The target is UPF0346 protein PEPE_1063.

Target sequence: MKKSFFEYLMTQRNPQPNNEVEEFANQAFFDQVFPKQSRDFDEISKYLELNAGYLQSMSIFDSAWQRYLESEQF

Starting antibody Fv, numbered sequentially along each chain: VH: QVQLVQSGAEVKKPGSSVKVSCKASGYTFTSFSIHWVRQAPGQGLEWIGVIWLGDGETAYNQKFKGRATITADKSTSTAYMELSSLRSEDTAVYYCARMVKVRGKPIRGFGVWGQGTLVTVSS VL: QIQLTQSPSSLSASVGDRVTITCSASSSVDDMYWYQQKPGKAPKAWIYKTSNLYSGVPSRFSGSGSGTDYTLTISSLQPEDFATYYCQQYGRALSTFGGGTKVEIK

This is the structural model for those sequences.
Amino acid sequence: MKKSFFEYLMTQRNPQPNNEVEEFANQAFFDQVFPKQSRDFDEISKYLELNAGYLQSMSIFDSAWQRYLESEQF
Amino acid sequence: QVQLVQSGAEVKKPGSSVKVSCKASGYTFTSFSIHWVRQAPGQGLEWIGVIWLGDGETAYNQKFKGRATITADKSTSTAYMELSSLRSEDTAVYYCARMVKVRGKPIRGFGVWGQGTLVTVSS
Amino acid sequence: QIQLTQSPSSLSASVGDRVTITCSASSSVDDMYWYQQKPGKAPKAWIYKTSNLYSGVPSRFSGSGSGTDYTLTISSLQPEDFATYYCQQYGRALSTFGGGTKVEIK
Repeated sequence: MKKSFFEYLMTQRNPQPNNEVEEFANQAFFDQVFPKQSRDFDEISKYLELNAGYLQSMSIFDSAWQRYLESEQF
Repeated sequence: QVQLVQSGAEVKKPGSSVKVSCKASGYTFTSFSIHWVRQAPGQGLEWIGVIWLGDGETAYNQKFKGRATITADKSTSTAYMELSSLRSEDTAVYYCARMVKVRGKPIRGFGVWGQGTLVTVSS
Repeated sequence: QIQLTQSPSSLSASVGDRVTITCSASSSVDDMYWYQQKPGKAPKAWIYKTSNLYSGVPSRFSGSGSGTDYTLTISSLQPEDFATYYCQQYGRALSTFGGGTKVEIK
């Protein structure tokens, strides 16, 4: 069964984050309006660009997205 | 092969409207947003706005809000940009553009550009 | 809205010269994108995510920077490099472009 991006991102949370993706995951956990069921890059990118003040850089999302794609190759 | 093919050049009078088309091919049309950019003669590039094809939502450069309307027809894989109340300073080449994927990785910025559509506004 | 200021607006250089173009943002941006444009042609994507060359872009081009200050460098200028170069930010204020830097033959 394929995970949504948000479901994947929640596996990256870490109470003592070691990288920017873990920090992103920690912050996104509190984002009540995140499109949690989406698997669509364009939809999530649009949302984050317009709404995610907690996200320091869209490069962080791009890194997280790449990890998500790799996690789904098998 | 990913392509964006635009409609031909237009000559318009002040006060009229123009609608430029951008036909996409070689990819799933709804997977990427389409952006519009213009360039007046001898000037730089100016972003007009974007349409997200999944839901049809748009956003515009404030300079064009109220005059520019970006739409799409999913059945023909074609995006449109309409500019109303044309003035001579709207004379420009209008481009559509989108992101590119490299080995499945989305690359921000505009990796694919249409050929451009010259719109001339003259009395 | 984030403004991008390119410097210089134009320059004249000889084949073989090292050329550096700067792009300064009015506030911090995520990354910088660069385009090459020749007269009568659509812009070509040149550098993505600050430092990555698009396929087919010669290795004499490089990009760097962070925050508000970004550069495009040509290590040894070639005849085909005479063009106008634009920087672009994407993400925070959706998109804006710099005013361009025209590179001309001396």

All structures and outcomes described here came from computational predictions of the interface, not from measurements.

## Trial 1: Light-chain Arg92

Changing light-chain arginine 92 to tyrosine gave a design predicted to bind worse than the parent sequence, here the starting antibody. Arg92, in CDR-L3, had only grazed target Leu55, Gln56 and Ser57, and the tyrosine variant could not be placed on the target with confidence. Such faint original contacts did little to explain the setback. Arginine was retained.

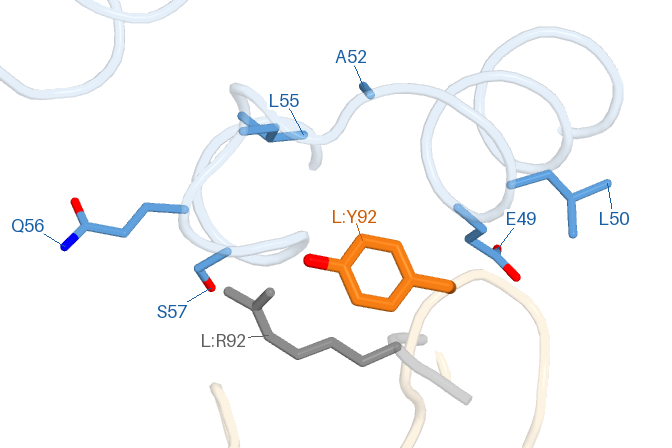
Light-chain arginine 92 (gray) to tyrosine (orange), overlaid on the parent pose, with target residues including Leu55, Gln56 and Ser57 in blue. The close-ups each come from a single predicted structure, whose polar contacts are dashed; the description keeps to bonds found in a majority of the models.

## Trial 2: Light-chain Leu94

The edit of light-chain leucine 94 to arginine was favored by the calculation. Leu94, in CDR-L3, had brushed target Leu50, and Arg94 made no consistent contact, so the benefit was probably indirect. Heavy-chain Asp55 now packed against target Lys46, heavy-chain Glu57 rested on target Leu50, and light-chain Arg92 gained a hydrogen bond to the backbone of target Leu48. Light-chain Desp30 aside, whose packing on target Ser57 was lost, the changes were gains. This variant became the parent sequence.

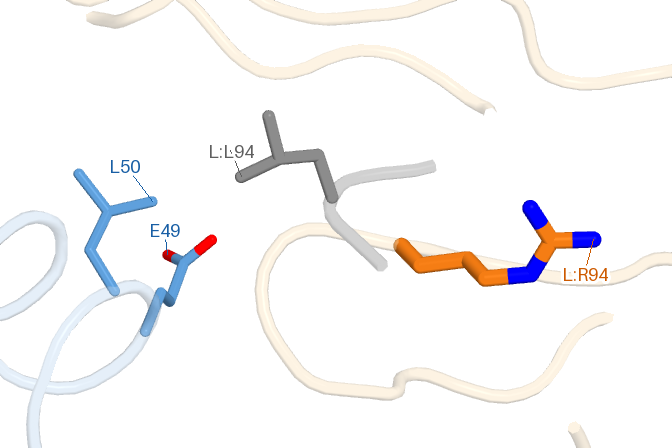
Light-chain leucine 94 to arginine, shown with target Glu49 and Leu50.

## Trial 3: Heavy-chain Arg108

The calculation strongly disfavored changing heavy-chain arginine 108 to glycine. From CDR-H3, Arg108 had formed salt bridges with target Glu49 and Asp62, hydrogen-bonded to Ser45, and packed against Met58 and Asp62. Glycine offered no side chain to replace any of this, which likely explained why no reliable binding pose emerged.

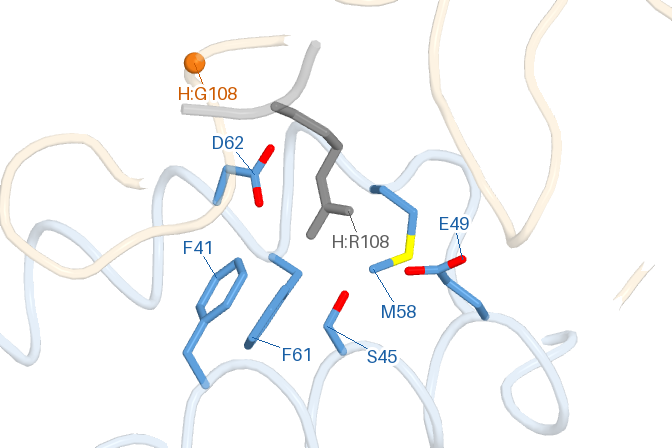
Heavy-chain arginine 108 to glycine, overlaid on the parent pose beside target Ser45, Glu49, Met58 and Asp62.

## Trial 4: Heavy-chain Arg108 and light-chain Arg92

Heavy-chain arginine 108 to isoleucine was paired with light-chain arginine 92 to histidine, and the design was predicted to bind far worse. Isoleucine could not supply the salt bridges of Arg108. Histidine was probably too short to reproduce the hydrogen bonds from Arg92 to the target backbone at Leu48, Ala52 and Leu55. The new complex was uncertain, and the loss could not be divided between the edits.

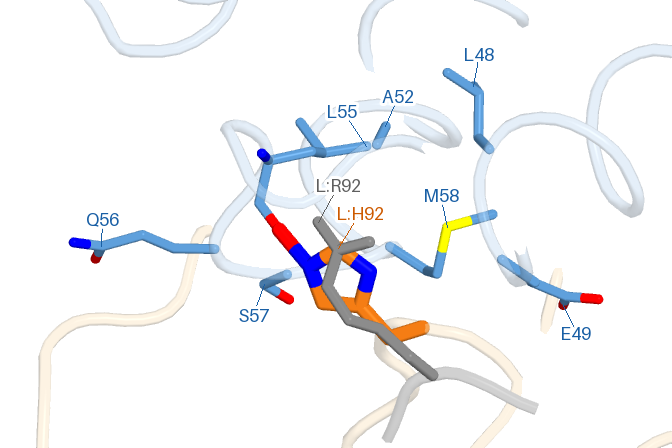
Light-chain arginine 92 to histidine, with target residues including Leu48, Ala52 and Leu55.

## Trial 5: Heavy-chain Arg108

With heavy-chain arginine 108 changed to asparagine, the antibody was predicted to bind much worse, and its placement on the target was unresolved. Asparagine could form hydrogen bonds, but it was short and neutral. Polarity alone was apparently no substitute for a long, positive side chain spanning target Glu49 and Asp62.

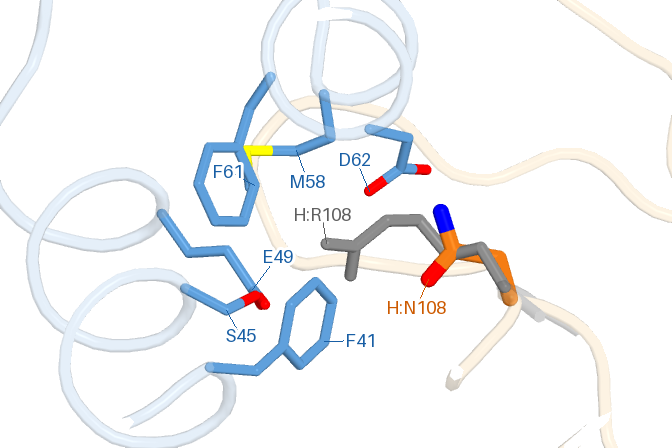
Heavy-chain arginine 108 to asparagine, superimposed on the parent pose near target Ser45, Glu49 and Asp62.

## Trial 6: Light-chain Ala93

Light-chain alanine 93 to asparagine was disfavored by the calculation. Ala93 had used its backbone to hydrogen-bond to target Glu49, whereas Asn93 held no lasting contact. New packing between light-chain Arg92 and target Met58 did not make up the difference. Since both residues had the same backbone atoms, the larger side chain may have broken the bond by shifting CDR-L3.

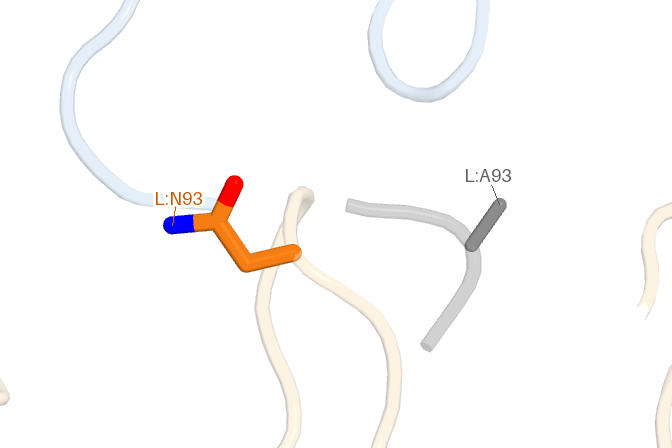
Light-chain alanine 93 to asparagine, with the parent laid onto the new pose and no target residue near enough to draw.

## Trial 7: Heavy-chain Asp55 and light-chain Asp31

Together, heavy-chain aspartate 55 to glycine and light-chain aspartate 31 to glycine were heavily disfavored by the calculation. Asp55, in CDR-H2, had packed against target Lys46 and formed a salt bridge with it, while Asp31, in CDR-L1, had just reached target Ser59. No dependable pose was found. The missing salt bridge was a plausible cause, as was extra loop flexibility, but neither edit was tested alone.

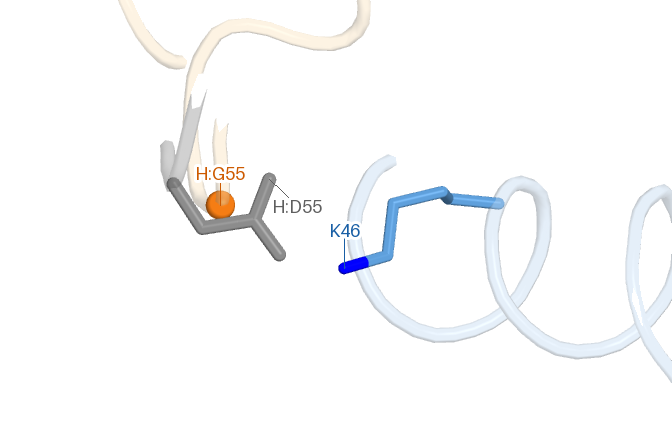
Heavy-chain aspartate 55 to glycine, overlaid on the parent pose next to target Lys46.

## Trial 8: Heavy-chain Pro106

Changing heavy-chain proline 106 to alanine produced a design predicted to bind far worse. The proline ring had lain against target Phe41 and Trp65, and the variant had no convincing binding arrangement. Alanine offered less surface to those aromatic rings and allowed more backbone movement, so both the packing and the shape of CDR-H3 may have suffered.

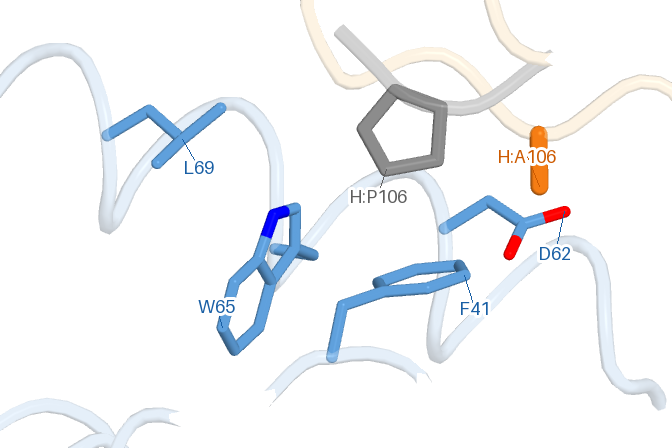
Heavy-chain proline 106 to alanine, with target Phe41, Asp62, Trp65 and Leu69.

## Trial 9: Light-chain Arg92

Light-chain arginine 92 to tyrosine was tried again, now alongside light-chain Arg94, and was strongly disfavored by the calculation. In this parent sequence, Arg92 hydrogen-bonded to the target backbone at Leu48, Ala52 and Leu55 and packed against Leu55. Tyrosine again left the pose in doubt. The penalty was larger than in the first trial, perhaps because arginine now had more interactions to lose.

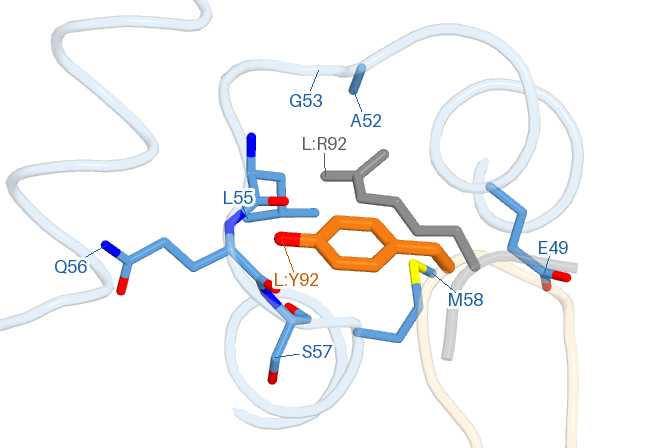
Light-chain arginine 92 to tyrosine, superimposed on the parent pose near target Ala52, Leu55 and Met58.

## Trial 10: Heavy-chain Lys105

After the edit of heavy-chain lysine 105 to threonine, the antibody was predicted to bind better. Lys105 had packed against target Gln66, while Thr105 merely skimmed target Leu69, so the local contacts did not explain the gain. Elsewhere, light-chain Asp31 acquired a hydrogen bond to target Ser59. A shorter, neutral residue in CDR-H3 may have let the antibody settle differently. Thr105 was carried forward with light-chain Arg94.

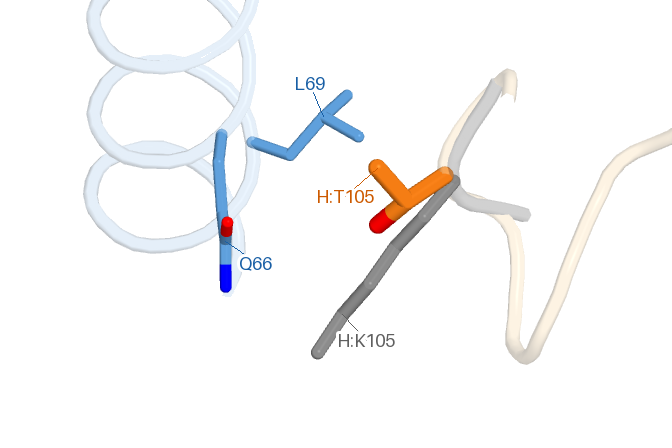
Heavy-chain lysine 105 to threonine, beside target Gln66 and Leu69.

## Trial 11: Heavy-chain Arg108

Heavy-chain arginine 108 to tyrosine left the design predicted to bind much worse, with no trustworthy model of the complex. Tyrosine had bulk for packing and a hydroxyl for hydrogen bonding, but no positive charge for target Glu49 and Asp62. Filling the space was apparently not enough at this acidic site.

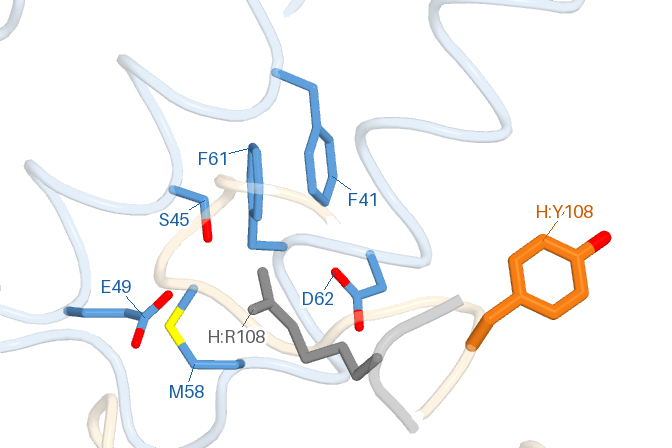
Heavy-chain arginine 108 to tyrosine, overlaid on the parent pose with target Glu49, Met58 and Asp62.

## Trial 12: Light-chain Lys49

The calculation disfavored light-chain lysine 49 to leucine. Neither residue at this CDR-L2 position kept a stable contact with the target. Heavy-chain Trp52 lost its packing against target Glu49, although heavy-chain Thr105 gained a hydrogen bond to target Gln66 and light-chain Asp30 no longer sat near the like-charged target Glu20. These mixed, indirect changes gave no clear explanation, and lysine stayed.

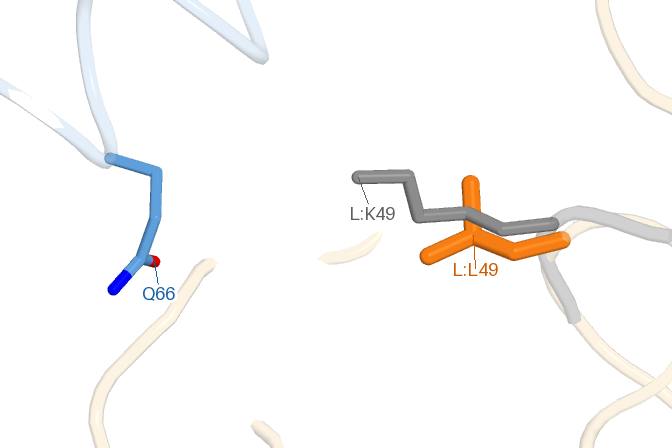
Light-chain lysine 49 to leucine, shown with target Gln66.

## Trial 13: Heavy-chain Arg108

Heavy-chain arginine 108 to lysine was strongly disfavored by the calculation. The positive charge remained, yet the antibody could not be positioned reliably. Lysine's compact amino group probably could not engage target Ser45, Glu49 and Asp62 at once, as arginine's broad, flat guanidinium group had done. Geometry appeared to matter along with charge.

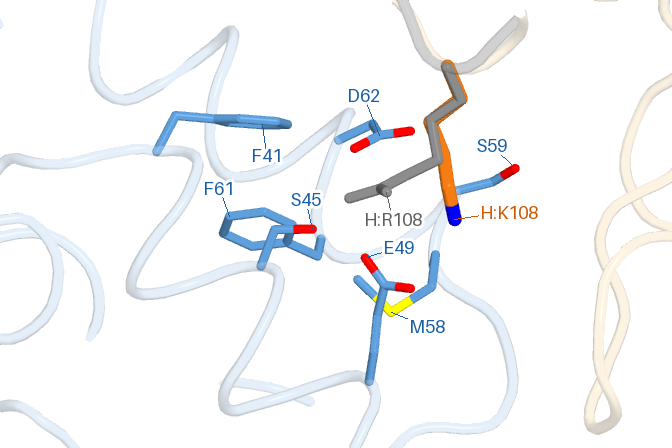
Heavy-chain arginine 108 to lysine, laid onto the parent pose near target Ser45, Glu49 and Asp62.

## Trial 14: Heavy-chain Gly104 and light-chain Arg92

Combining heavy-chain glycine 104 to arginine with light-chain arginine 92 to phenylalanine gave a design predicted to bind better. Gly104, in CDR-H3, had made glancing contact with target Leu69, and Arg104 only brushed Leu69 and Gln73. At light-chain position 92, the hydrogen bonds to the target backbone disappeared, but packing spread from target Glu49 and Leu55 to include Gln56, Ser57 and Met58. Heavy-chain Thr105 also gained a hydrogen bond to target Gln66.

The phenyl ring's broad contact may have outweighed the lost hydrogen bonds, but neither edit could be credited separately. Both entered the parent sequence.

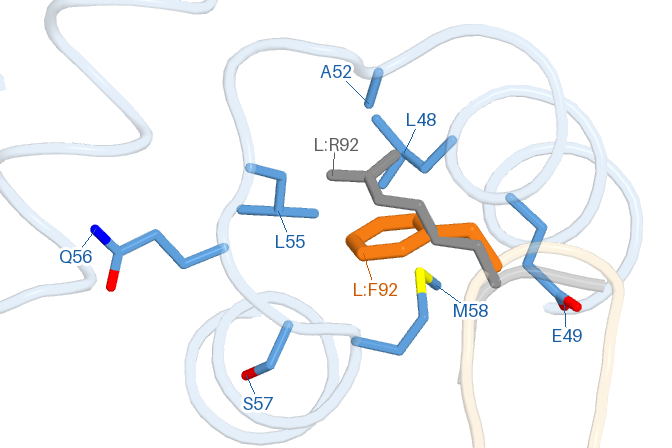
Light-chain arginine 92 to phenylalanine, among target Glu49, Leu55, Gln56, Ser57 and Met58.

## Trial 15: Light-chain Phe92

When light-chain phenylalanine 92 was changed to asparagine, the design was predicted to bind far worse. The ring's extensive packing gave way to marginal contact with target Glu49, Leu55 and Met58, suggesting that a small polar residue could not cover this surface. An aromatic ring was no guarantee, however, since tyrosine had been disfavored twice. Its hydroxyl may have fitted poorly, or the different parent sequences may have mattered.

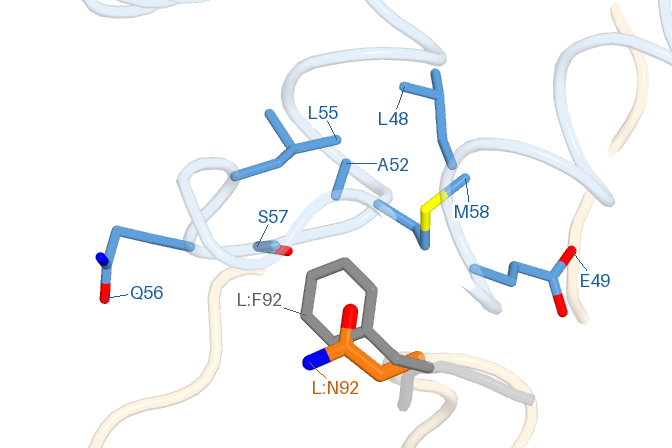
Light-chain phenylalanine 92 to asparagine, with target residues including Glu49, Leu55 and Met58.

## Trial 16: Heavy-chain Glu57

The edit of heavy-chain glutamate 57 to leucine was disfavored by the calculation. Glu57, in CDR-H2, had formed a salt bridge with target Lys46 and packed against both Lys46 and Leu50. Leucine kept only the packing on Lys46. This site seemed to reward an opposite charge more than added hydrophobic surface, and glutamate was retained.

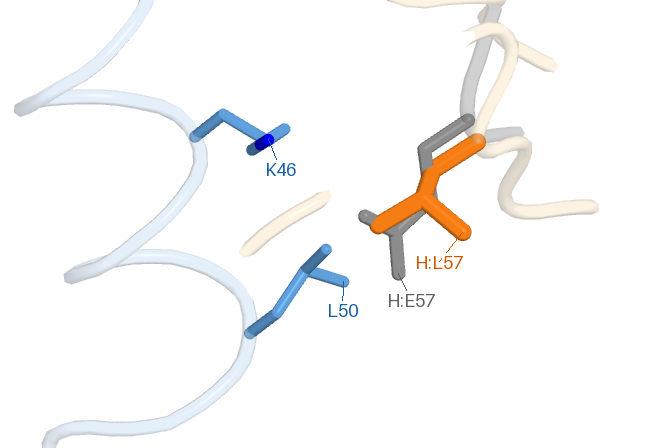
Heavy-chain glutamate 57 to leucine, beside target Lys46 and Leu50.

## Trial 17: Heavy-chain Arg104 and Arg108

A design carrying heavy-chain arginine 104 to alanine and heavy-chain arginine 108 to lysine was predicted to bind much worse, and it had no well-defined pose. Arg104 had been at the fringe of target Leu69 and Gln73, whereas Arg108 had bridged target Glu49 and Asp62. Lysine at 108 had already been very costly alone, making it the likelier cause. The effect of Ala104 remained unknown, and neither edit was kept.

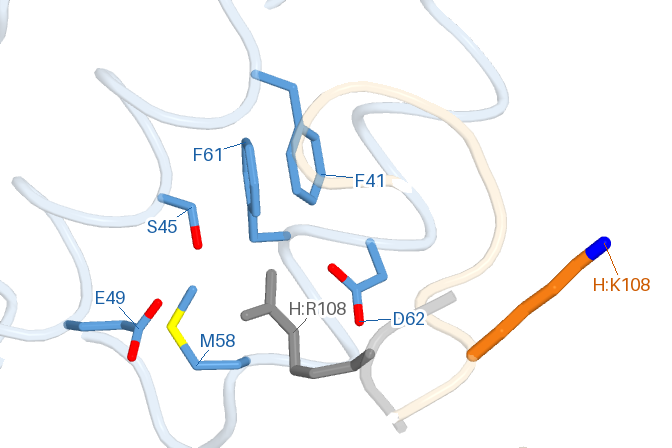
Heavy-chain arginine 108 to lysine, superimposed on the parent pose with target Ser45, Glu49, Met58 and Asp62.

## The final design

The best design came from trial 14. It carried light-chain arginine 92 to phenylalanine and leucine 94 to arginine, with heavy-chain glycine 104 to arginine and lysine 105 to threonine. It was predicted to bind far better than the starting antibody, although confidence in its modelled interface was moderate.

Final sequence: VH: QVQLVQSGAEVKKPGSSVKVSCKASGYTFTSFSIHWVRQAPGQGLEWIGVIWLGDGETAYNQKFKGRATITADKSTSTAYMELSSLRSEDTAVYYCARMVKVRRTPIRGFGVWGQGTLVTVSS VL: QIQLTQSPSSLSASVGDRVTITCSASSSVDDMYWYQQKPGKAPKAWIYKTSNLYSGVPSRFSGSGSGTDYTLTISSLQPEDFATYYCQQYGFARSTFGGGTKVEIK

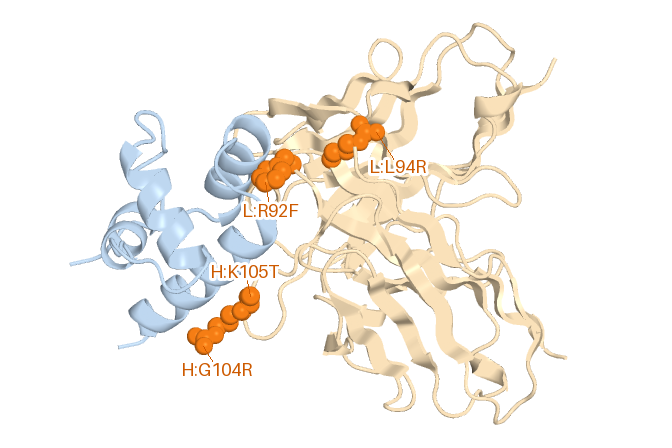
The whole final complex, with the target in pale blue, the antibody in pale orange and the side chains that differ from the start as orange spheres.

## What this target wants from a binder

Most consistently, the predictions favored arginine at heavy-chain 108, reaching target Ser45, Glu49 and Asp62. Every replacement tried was strongly disfavored, even lysine. They also favored heavy-chain Pro106 against target Phe41, and acidic residues at heavy-chain 55 and 57 facing target Lys46, though only Glu57 was tested alone. Heavy-chain Trp52 and Met99 added packing but were never edited.

In the light chain, the favored design laid Phe92 across target Glu49 and the stretch from Leu55 to Met58, kept the small Ala93 with its backbone bonded to target Glu49, and used Asp30 and Asp31 to hydrogen-bond to target Ser57 and Ser59. Light-chain Arg94 and heavy-chain Thr105 were also preferred, apparently in part through effects on other contacts.

The predictions argued against tyrosine or asparagine at light-chain 92, asparagine at light-chain 93 and leucine at light-chain 49, and against giving up the heavy-chain proline or the charges paired with target Lys46, Glu49 and Asp62.